Mutational analysis of a minibinder against a RelE/StbE family toxin

The starting design is a 92-residue helical minibinder that rests its third and fourth helices against a largely helical patch of its target, a bacterial type II toxin-antitoxin system mRNA interferase toxin of the RelE/StbE family. All structures and binding effects described here are computed rather than measured.

Target sequence: MKKSLSRIDYSKGFNKQLKKAPLSIKIALRQRLGLFIADQFHPQLNNHTLTGKYKGYRSINITGDWRAIYSEEKDAVIFELLGTHSQLYK

Starting design: SKEVVKEQIRILEEIAAAVAASKDSKQLKKALRALKRRYAAIGNTYAVLVLQDVIDITKDKEEEAGGKGLDWAGLQSELYSQLQFIINRKRQ

Folding the sequences together gives this model.
């Protein structure tokens, strides 16, 4: 039995991007967040560190070319950005 | 699990049916809010959240249309197509 769970926070930027996302992405994100909460490194998430522009952040796959980028603190995860690969690397 | 996925499909089908049956966005929001109340009463968080997403998209499209009048047929088709896409992927 787990003793504690990490807090998950969402930046204003993430929430703005989520508001604009298609319905299929909104629903897929909820399922991916469920996987993330249960097993942060579930293989379907393709959770990996980023380099370059987003050095120090991690990425998870949502569906298709959509990614969620997050940062880690000691007891929290902060989802910072949501978008397609082209949106995130423009 | 299989049982969770089957329940999610049935919920999505119910929402898609509401989209298809509605004559305009006002009627859709009324139907979705009624469904949301029923699922909230039994504690079905997945249904409540998906229903709120569809309500919010509908409201956003109404706001975008402003004085030009909402393209209901277009919105109805898009919502239905997105719901069917999700359903089909869950069945695979």
């Amino acid at each position: 039995m787990k003793k504690s769970l990490s807090r998950i926070d969402y930046s204003k930027g993430f929430n703005k991007q989520l508001k604009k996302a298609p319905l299929s992405i909104k629903i897929a994100l909820r399922q991916r967040l469920g996987l993330f909460i249960a097993d942060q490194f579930h293989p379907q998430l393709n959770n990996h560190t980023l380099t370059g522009k987003y050095k120090g952040y991690r990425s998870i796959n949502i569906t298709g070319d959509w990614r969620a980028i997050y940062s880690e603190e000691k007891d929290a995860v902060i989802f910072e950005l949501l978008g397609t690969h082209s949106q995130l690397y423009k | 699990s299989k049982e969770v996925v089957k329940e999610q499909i049935r919920i999505l089908e119910e929402i898609a049916a509401a989209v298809a049956a509605s004559k305009d966005s006002k009627q859709l929001k009324k139907a979705l809010r009624a469904l949301k109340r029923r699922y909230a009463a039994i504690g079905n968080t997945y249904a409540v959240l998906v229903l709120q997403d569809v309500i919010d998209i509908t409201k956003d499209k109404e706001e975008e249309a402003g004085g030009k009048g909402l393209d209901w047929a277009g919105l109805q088709s898009e919502l239905y197509s997105q719901l069917q896409f999700i359903i089909n992927r869950k069945r695979q």

Binder residues Val54, Ile57 and Leu83 gather around target Leu23, while Val50 and Ile86 meet target Ile27. The binder's Gln82 hydrogen-bonds to target Ser24, which Phe85 also touches. Binder Leu49 lies against target Arg30, and Asp53 and Asp60 form salt bridges with target Arg30 and Lys19, respectively. Each trial modifies the best design so far, called the current lead, and is compared with it.

The binder with Val50 to Arg is predicted to underperform the starting design by a wide margin. Val50 sits against target Ile27, whereas the mutant cannot be placed reliably on the target. A long, charged side chain probably fits poorly against this hydrophobic surface.

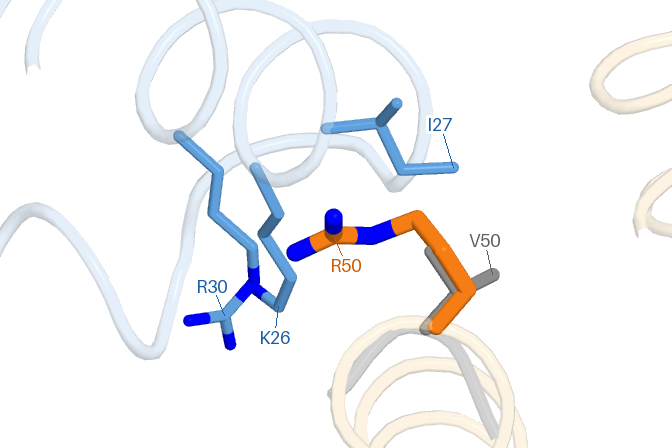
Val50 to Arg is overlaid on the earlier pose, with the old side chain gray, the new one orange, and target Lys26, Ile27 and Arg30 blue. The close-ups each come from a single predicted structure, whose polar contacts are dashed; only those that persist from model to model count as bonds in the text.

The next trial evaluates Leu49 to Val, and the result is a looser predicted binder than the current lead. Leu49 leans on target Arg30 from the third helix, and with valine no dependable binding arrangement emerges. The shorter side chain may fail to reach the arginine, and valine is also less suited to helices.

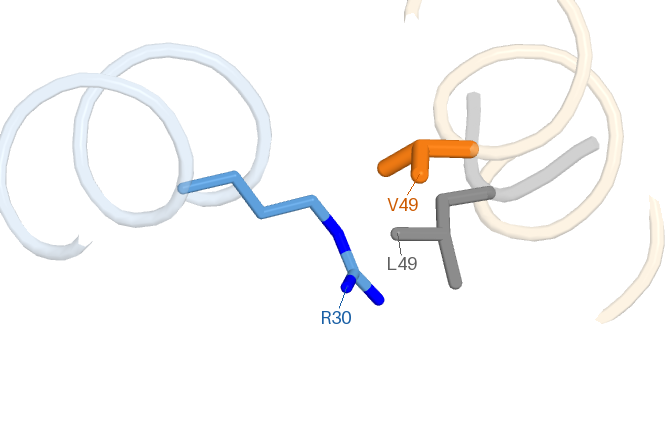
Leu49 to Val is shown beside target Arg30.

Tyr46 to Phe appears highly beneficial to predicted binding. Tyr46, on the third helix, only grazes target Ile27, whereas phenylalanine settles against both Ile27 and Arg30. Binder Leu12 also gains contact with target Ile27, and Gln82 adds packing against target Ser24. Removing the hydroxyl plausibly lets the ring lie on nonpolar surface without burying a polar group. This variant becomes the current lead.

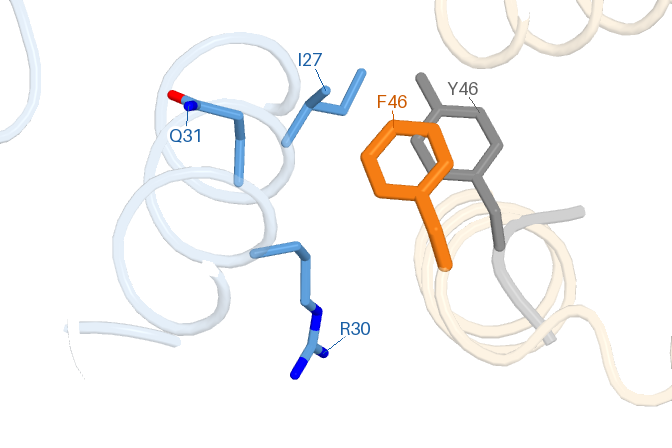
Tyr46 to Phe is shown with target Ile27, Arg30 and Gln31.

Bearing Leu49 to Met and Ile57 to Arg, the binder is expected to bind much less strongly. In the lead, Leu49 contacts target Arg30 and Ile57 spans target Leu23 and Lys26, but the double mutant has no well-defined placement. A positive charge beside that leucine and lysine is a plausible liability, although the effects of the two mutations cannot be separated.

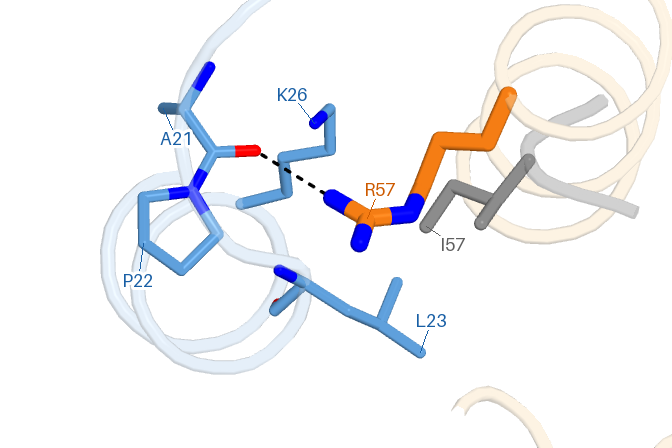
Ile57 to Arg is shown with target Ala21, Pro22, Leu23 and Lys26.

The binder with Gln82 to Asn falls short of the current lead in predicted binding. On the fourth helix, asparagine preserves the packing against target Leu23 and Ser24 and the hydrogen bonds to the serine's backbone and side chain. Binder Lys90 also gains contact with target Gln31. These contacts do not explain the decline.

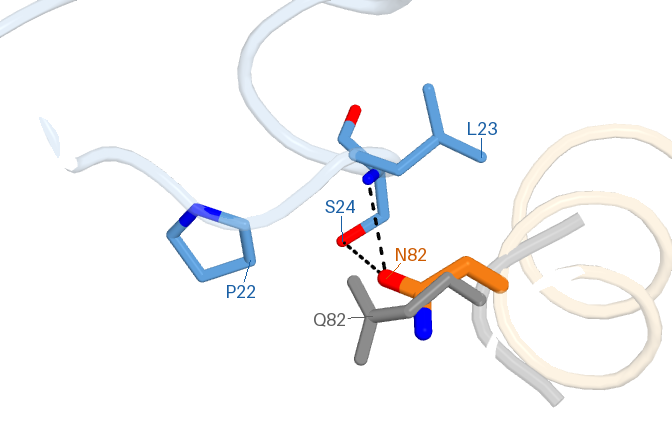
Gln82 to Asn is shown with target Pro22, Leu23 and Ser24.

When Leu83 to Gly is evaluated, the resulting binder is modelled as looser than the current lead. Leu83 covers target Leu23, while glycine makes no lasting contact. Binder Val54 also loses Leu23, and Gln82 loses its packing and side-chain hydrogen bond with target Ser24. New contacts from Phe46 to target Gln31 and Val50 to target Arg30 evidently do not compensate. Glycine probably leaves a gap and makes the fourth helix more flexible.

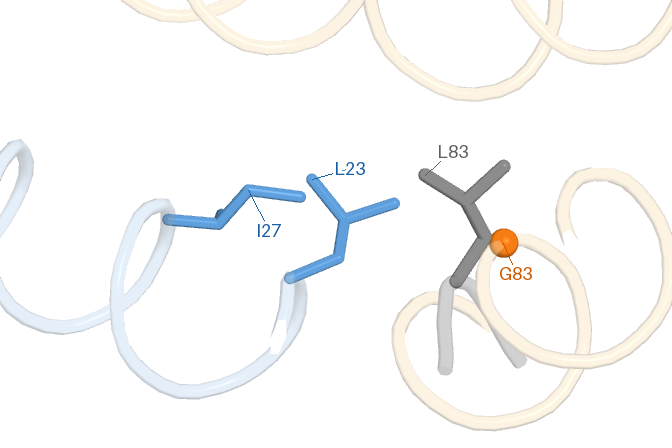
Leu83 to Gly is shown with target Leu23 and Ile27.

Gln82 to Arg appears severely detrimental to computed binding. The binder adopts a different pose, in which arginine hydrogen-bonds to the backbone of target Arg30 in place of glutamine's contacts with Leu23 and Ser24. This suggests that the original site does not readily accommodate the longer, charged side chain.

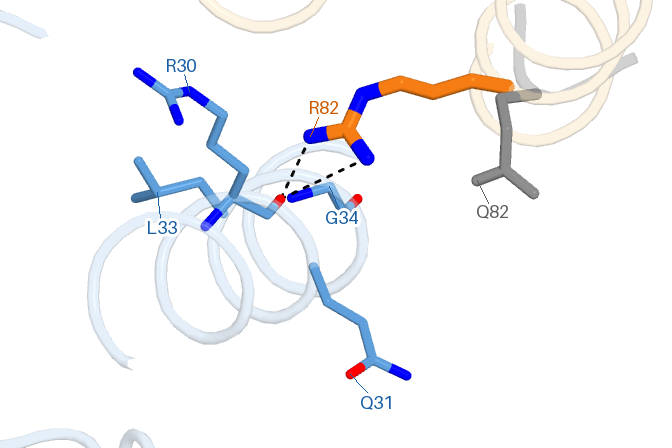
Gln82 to Arg is shown near target Arg30, Gln31, Leu33 and Gly34, with the old binder overlaid on the new pose.

Bearing Ile86 to Leu, the binder is predicted to bind with about the same strength. Isoleucine, on the fourth helix, touches target Ser24, Ile27 and Ala28. Leucine retains Ser24 and Ile27, while packing from binder Leu12 to Ile27 and from Gln82 to Ser24 lapses. These losses seem to cost little here, and the lead keeps Ile86.

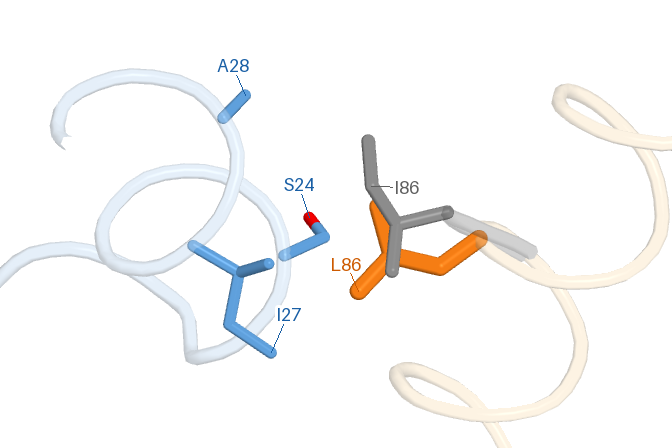
Ile86 to Leu is shown with target Ser24, Ile27 and Ala28.

The binder with Asp53 to Tyr is predicted to trail far behind the current lead. Asp53 lies against target Lys26 and pairs with the charge of Arg30. Tyrosine, in an altered pose, instead hydrogen-bonds to the Arg30 backbone and contacts target Leu33, Gly34 and Ile37. Replacing the acid with a bulky neutral ring probably removes an anchor that aligns the third helix.

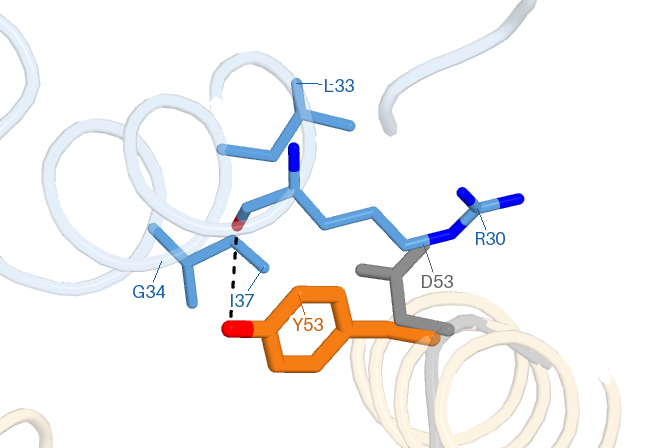
Asp53 to Tyr is shown near target Arg30, Leu33, Gly34 and Ile37, with the old binder overlaid on the new pose.

Ile86 to Ala is evaluated next, and it yields a tighter predicted binder than the current lead. Where isoleucine reaches target Ser24, Ile27 and Ala28, alanine in this model touches only Ile27. The contacts alone do not account for the gain, but a small residue that favors helices may let the fourth helix sit more comfortably. Ala86 joins Phe46 in the lead.

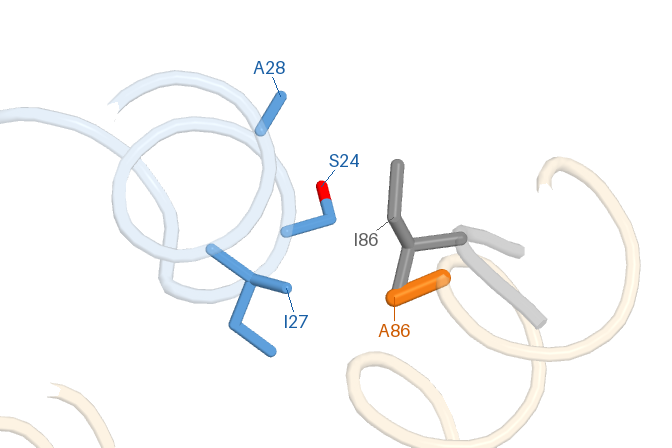
Ile86 to Ala is shown with target Ser24, Ile27 and Ala28.

Together, Arg89 to Val and Lys90 to Leu appear beneficial to modelled binding. Near the end of the fourth helix, Val89 keeps the contact with target Thr63, and Leu90 packs against target Gln31 where lysine formed a hydrogen bond. Binder Gln82 gains a hydrogen bond to the backbone of target Leu23. Shedding positive charge near a basic target surface may help, though neither mutation can be credited alone. Both are carried forward.

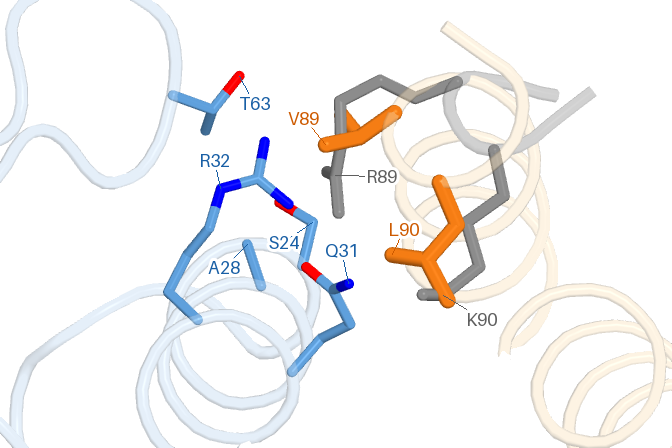
Arg89 to Val and Lys90 to Leu are shown with target Ser24, Ala28, Gln31, Arg32 and Thr63.

Bearing Leu90 to His, the binder is expected to bind less strongly. Histidine still touches target Gln31, but the neighboring Val89 loses target Thr63. The more polar, rigid ring may seat this end of the helix less well than leucine does.

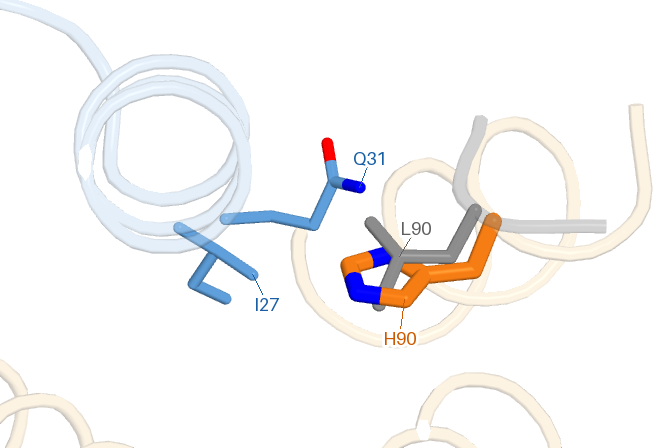
Leu90 to His is shown with target Ile27 and Gln31.

The binder with Gln82 to Tyr is computed to underperform the current lead greatly. Tyrosine lies across target Pro22, Leu23 and Ser24 but makes none of glutamine's hydrogen bonds, and binder Val89 loses target Thr63. Broader packing seems a poor substitute for a fitted amide at the start of this target helix, where backbone groups are available for hydrogen bonding.

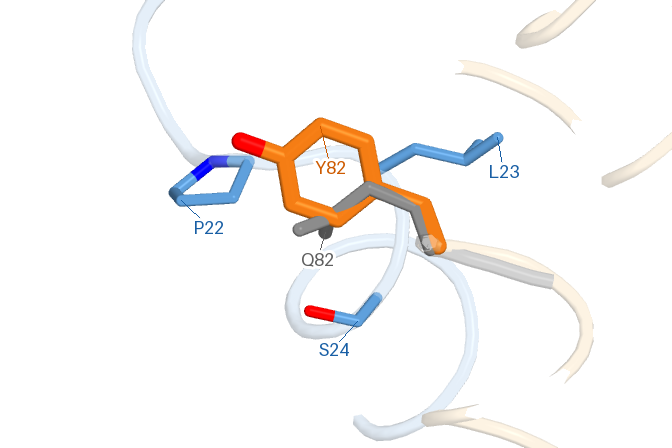
Gln82 to Tyr is shown with target Pro22, Leu23 and Ser24.

Asp60 to Tyr and Leu90 to His are evaluated together, giving a far looser predicted binder than the current lead. Tyr60 gives up the salt bridge to target Lys19 and finds no stable partner. His90 still meets target Gln31, but Val89 loses target Thr63 and Gln82 loses its bond to the target Leu23 backbone. Because His90 alone is less damaging, the additional penalty probably comes from replacing Asp60.

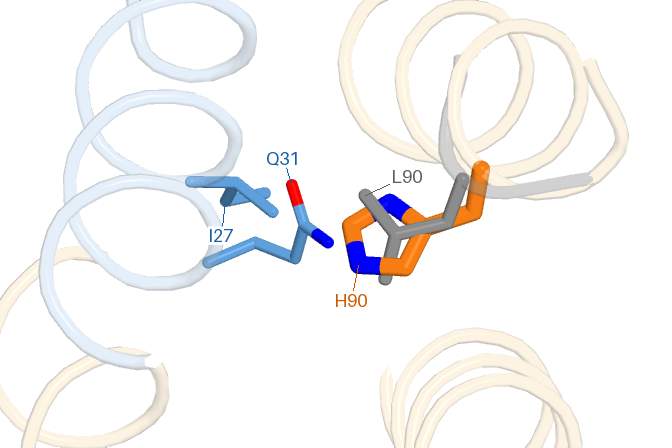
Leu90 to His, one mutation of the pair, is shown with target Ile27 and Gln31.

Gln82 to Met appears detrimental to predicted binding. Methionine is similar in size to glutamine and preserves the packing against target Leu23 and Ser24, but the hydrogen bonds to both disappear. With no other contact changing, the comparison suggests that the amide itself contributes.

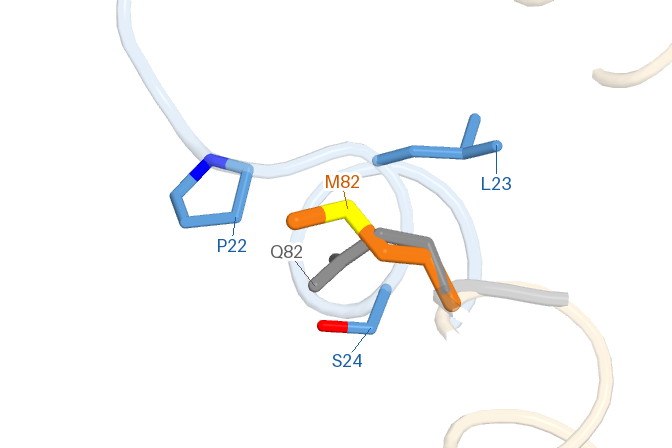
Gln82 to Met is shown with target Pro22, Leu23 and Ser24.

Bearing Leu49 to Trp, the binder is modelled to bind much less strongly. Tryptophan still rests on target Arg30, but Phe46 loses a contact with target Gln31 and Gln82 loses its bond to the target Leu23 backbone. A hydrogen bond also appears between the backbone of binder Gln92 and target Gln44. These scattered changes suggest that the large ring disturbs how the binder sits.

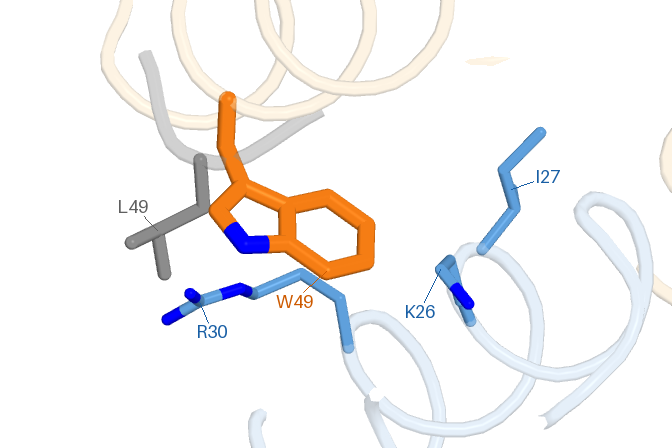
Leu49 to Trp is shown with target Lys26, Ile27 and Arg30.

The binder with Asp53 to Glu and Val54 to Met is predicted to underperform the current lead. Glu53 keeps the salt bridge to target Arg30 and adds one to Lys26, and Met54 stays on target Leu23. However, binder Phe46 loses Arg30 and Ile57 loses Lys26. One or both of the longer side chains may displace their neighbors, outweighing the new charge pair.

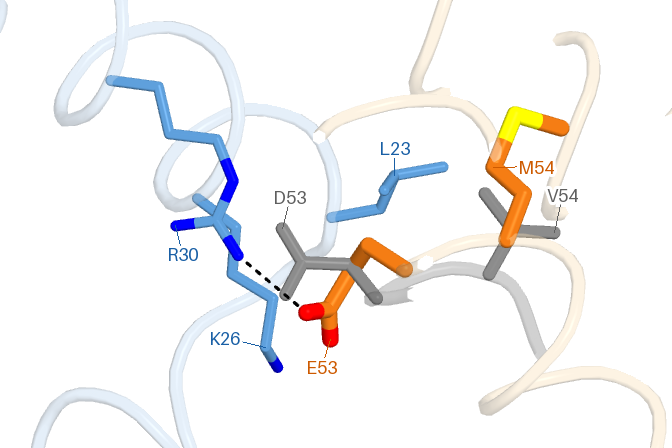
Asp53 to Glu and Val54 to Met are shown with target Leu23, Lys26 and Arg30.

A trial of Leu49 to Gln with Val89 to Glu gives a binder predicted to be about as tight as the current lead. Gln49 maintains contact with target Arg30, while Glu89 keeps target Thr63 and adds a salt bridge to Arg32. In exchange, Gln82 loses its bond to the target Leu23 backbone, and Ala86 loses a contact it makes with target Ser24 in the lead. Gains and losses may cancel, and neither mutation is kept.

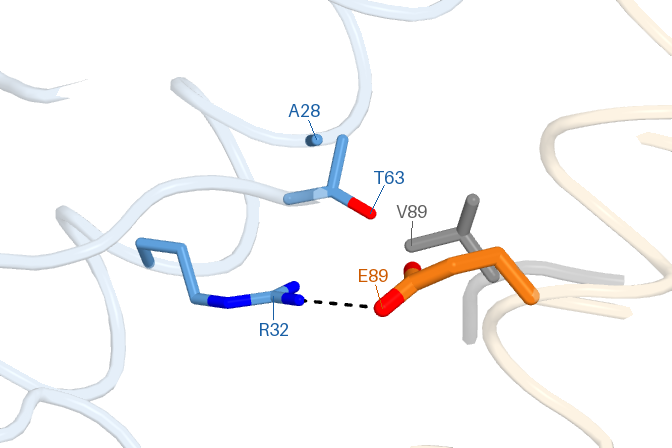
Val89 to Glu is shown with target Ala28, Arg32 and Thr63.

Val54 to Trp appears strongly detrimental to computed binding. Valine fits against target Leu23, whereas the tryptophan variant finds no reliable position on the target. With binder Ile57 and Leu83 meeting the same leucine, there is probably too little room for so large a ring.

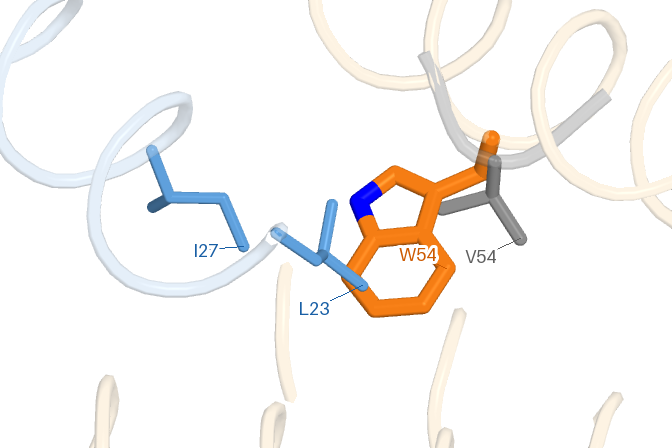
Val54 to Trp is overlaid on the earlier pose, beside target Leu23 and Ile27.

The best design overall carries Tyr46 to Phe, Ile86 to Ala, Arg89 to Val and Lys90 to Leu. It ranks far above the starting design in predicted binding, and its interface is modelled with confidence.

Final design: SKEVVKEQIRILEEIAAAVAASKDSKQLKKALRALKRRYAAIGNTFAVLVLQDVIDITKDKEEEAGGKGLDWAGLQSELYSQLQFAINVLRQ

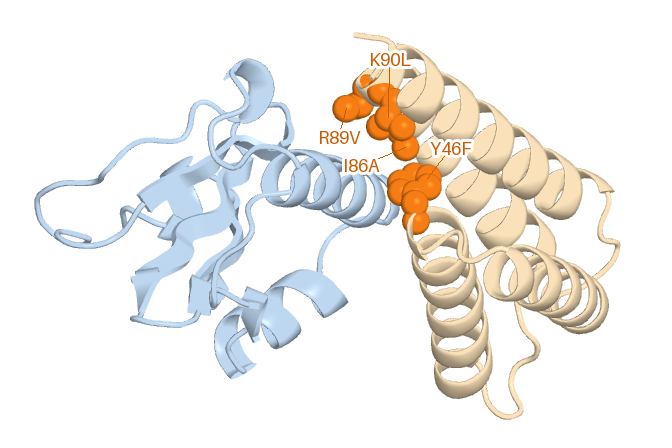
The final complex is shown with the target pale blue, the binder pale orange, and side chains that differ from the start as orange spheres.

The predictions favor a binder that covers target Leu23 and Ile27 with closely fitted nonpolar side chains. Binder Val54, Ile57 and Leu83 surround the leucine, while Leu12, Phe46, Val50 and Ala86 meet the isoleucine. Phenylalanine is preferred to tyrosine at position 46, and alanine to isoleucine or leucine at 86. At the edge of the interface, Val89 and Leu90 together suit target Thr63 and Gln31 better than the original basic pair. Position 49 favors a medium-sized residue such as leucine against target Arg30, with glutamine tolerated at least alongside Glu89.

Around this center, the predictions favor specific polar partners: Gln82 for target Ser24 and the adjoining backbone, Asp53 for target Arg30, and Asp60 for target Lys19. They disfavor arginine at binder position 50, large aromatic rings at 49, 53, 54 and probably 60, valine at 49, glycine at 83, histidine at 90, and every tested replacement of Gln82. An added contact or salt bridge does not by itself improve predicted binding, and each side chain appears to do best when it leaves the fit of its neighbors intact.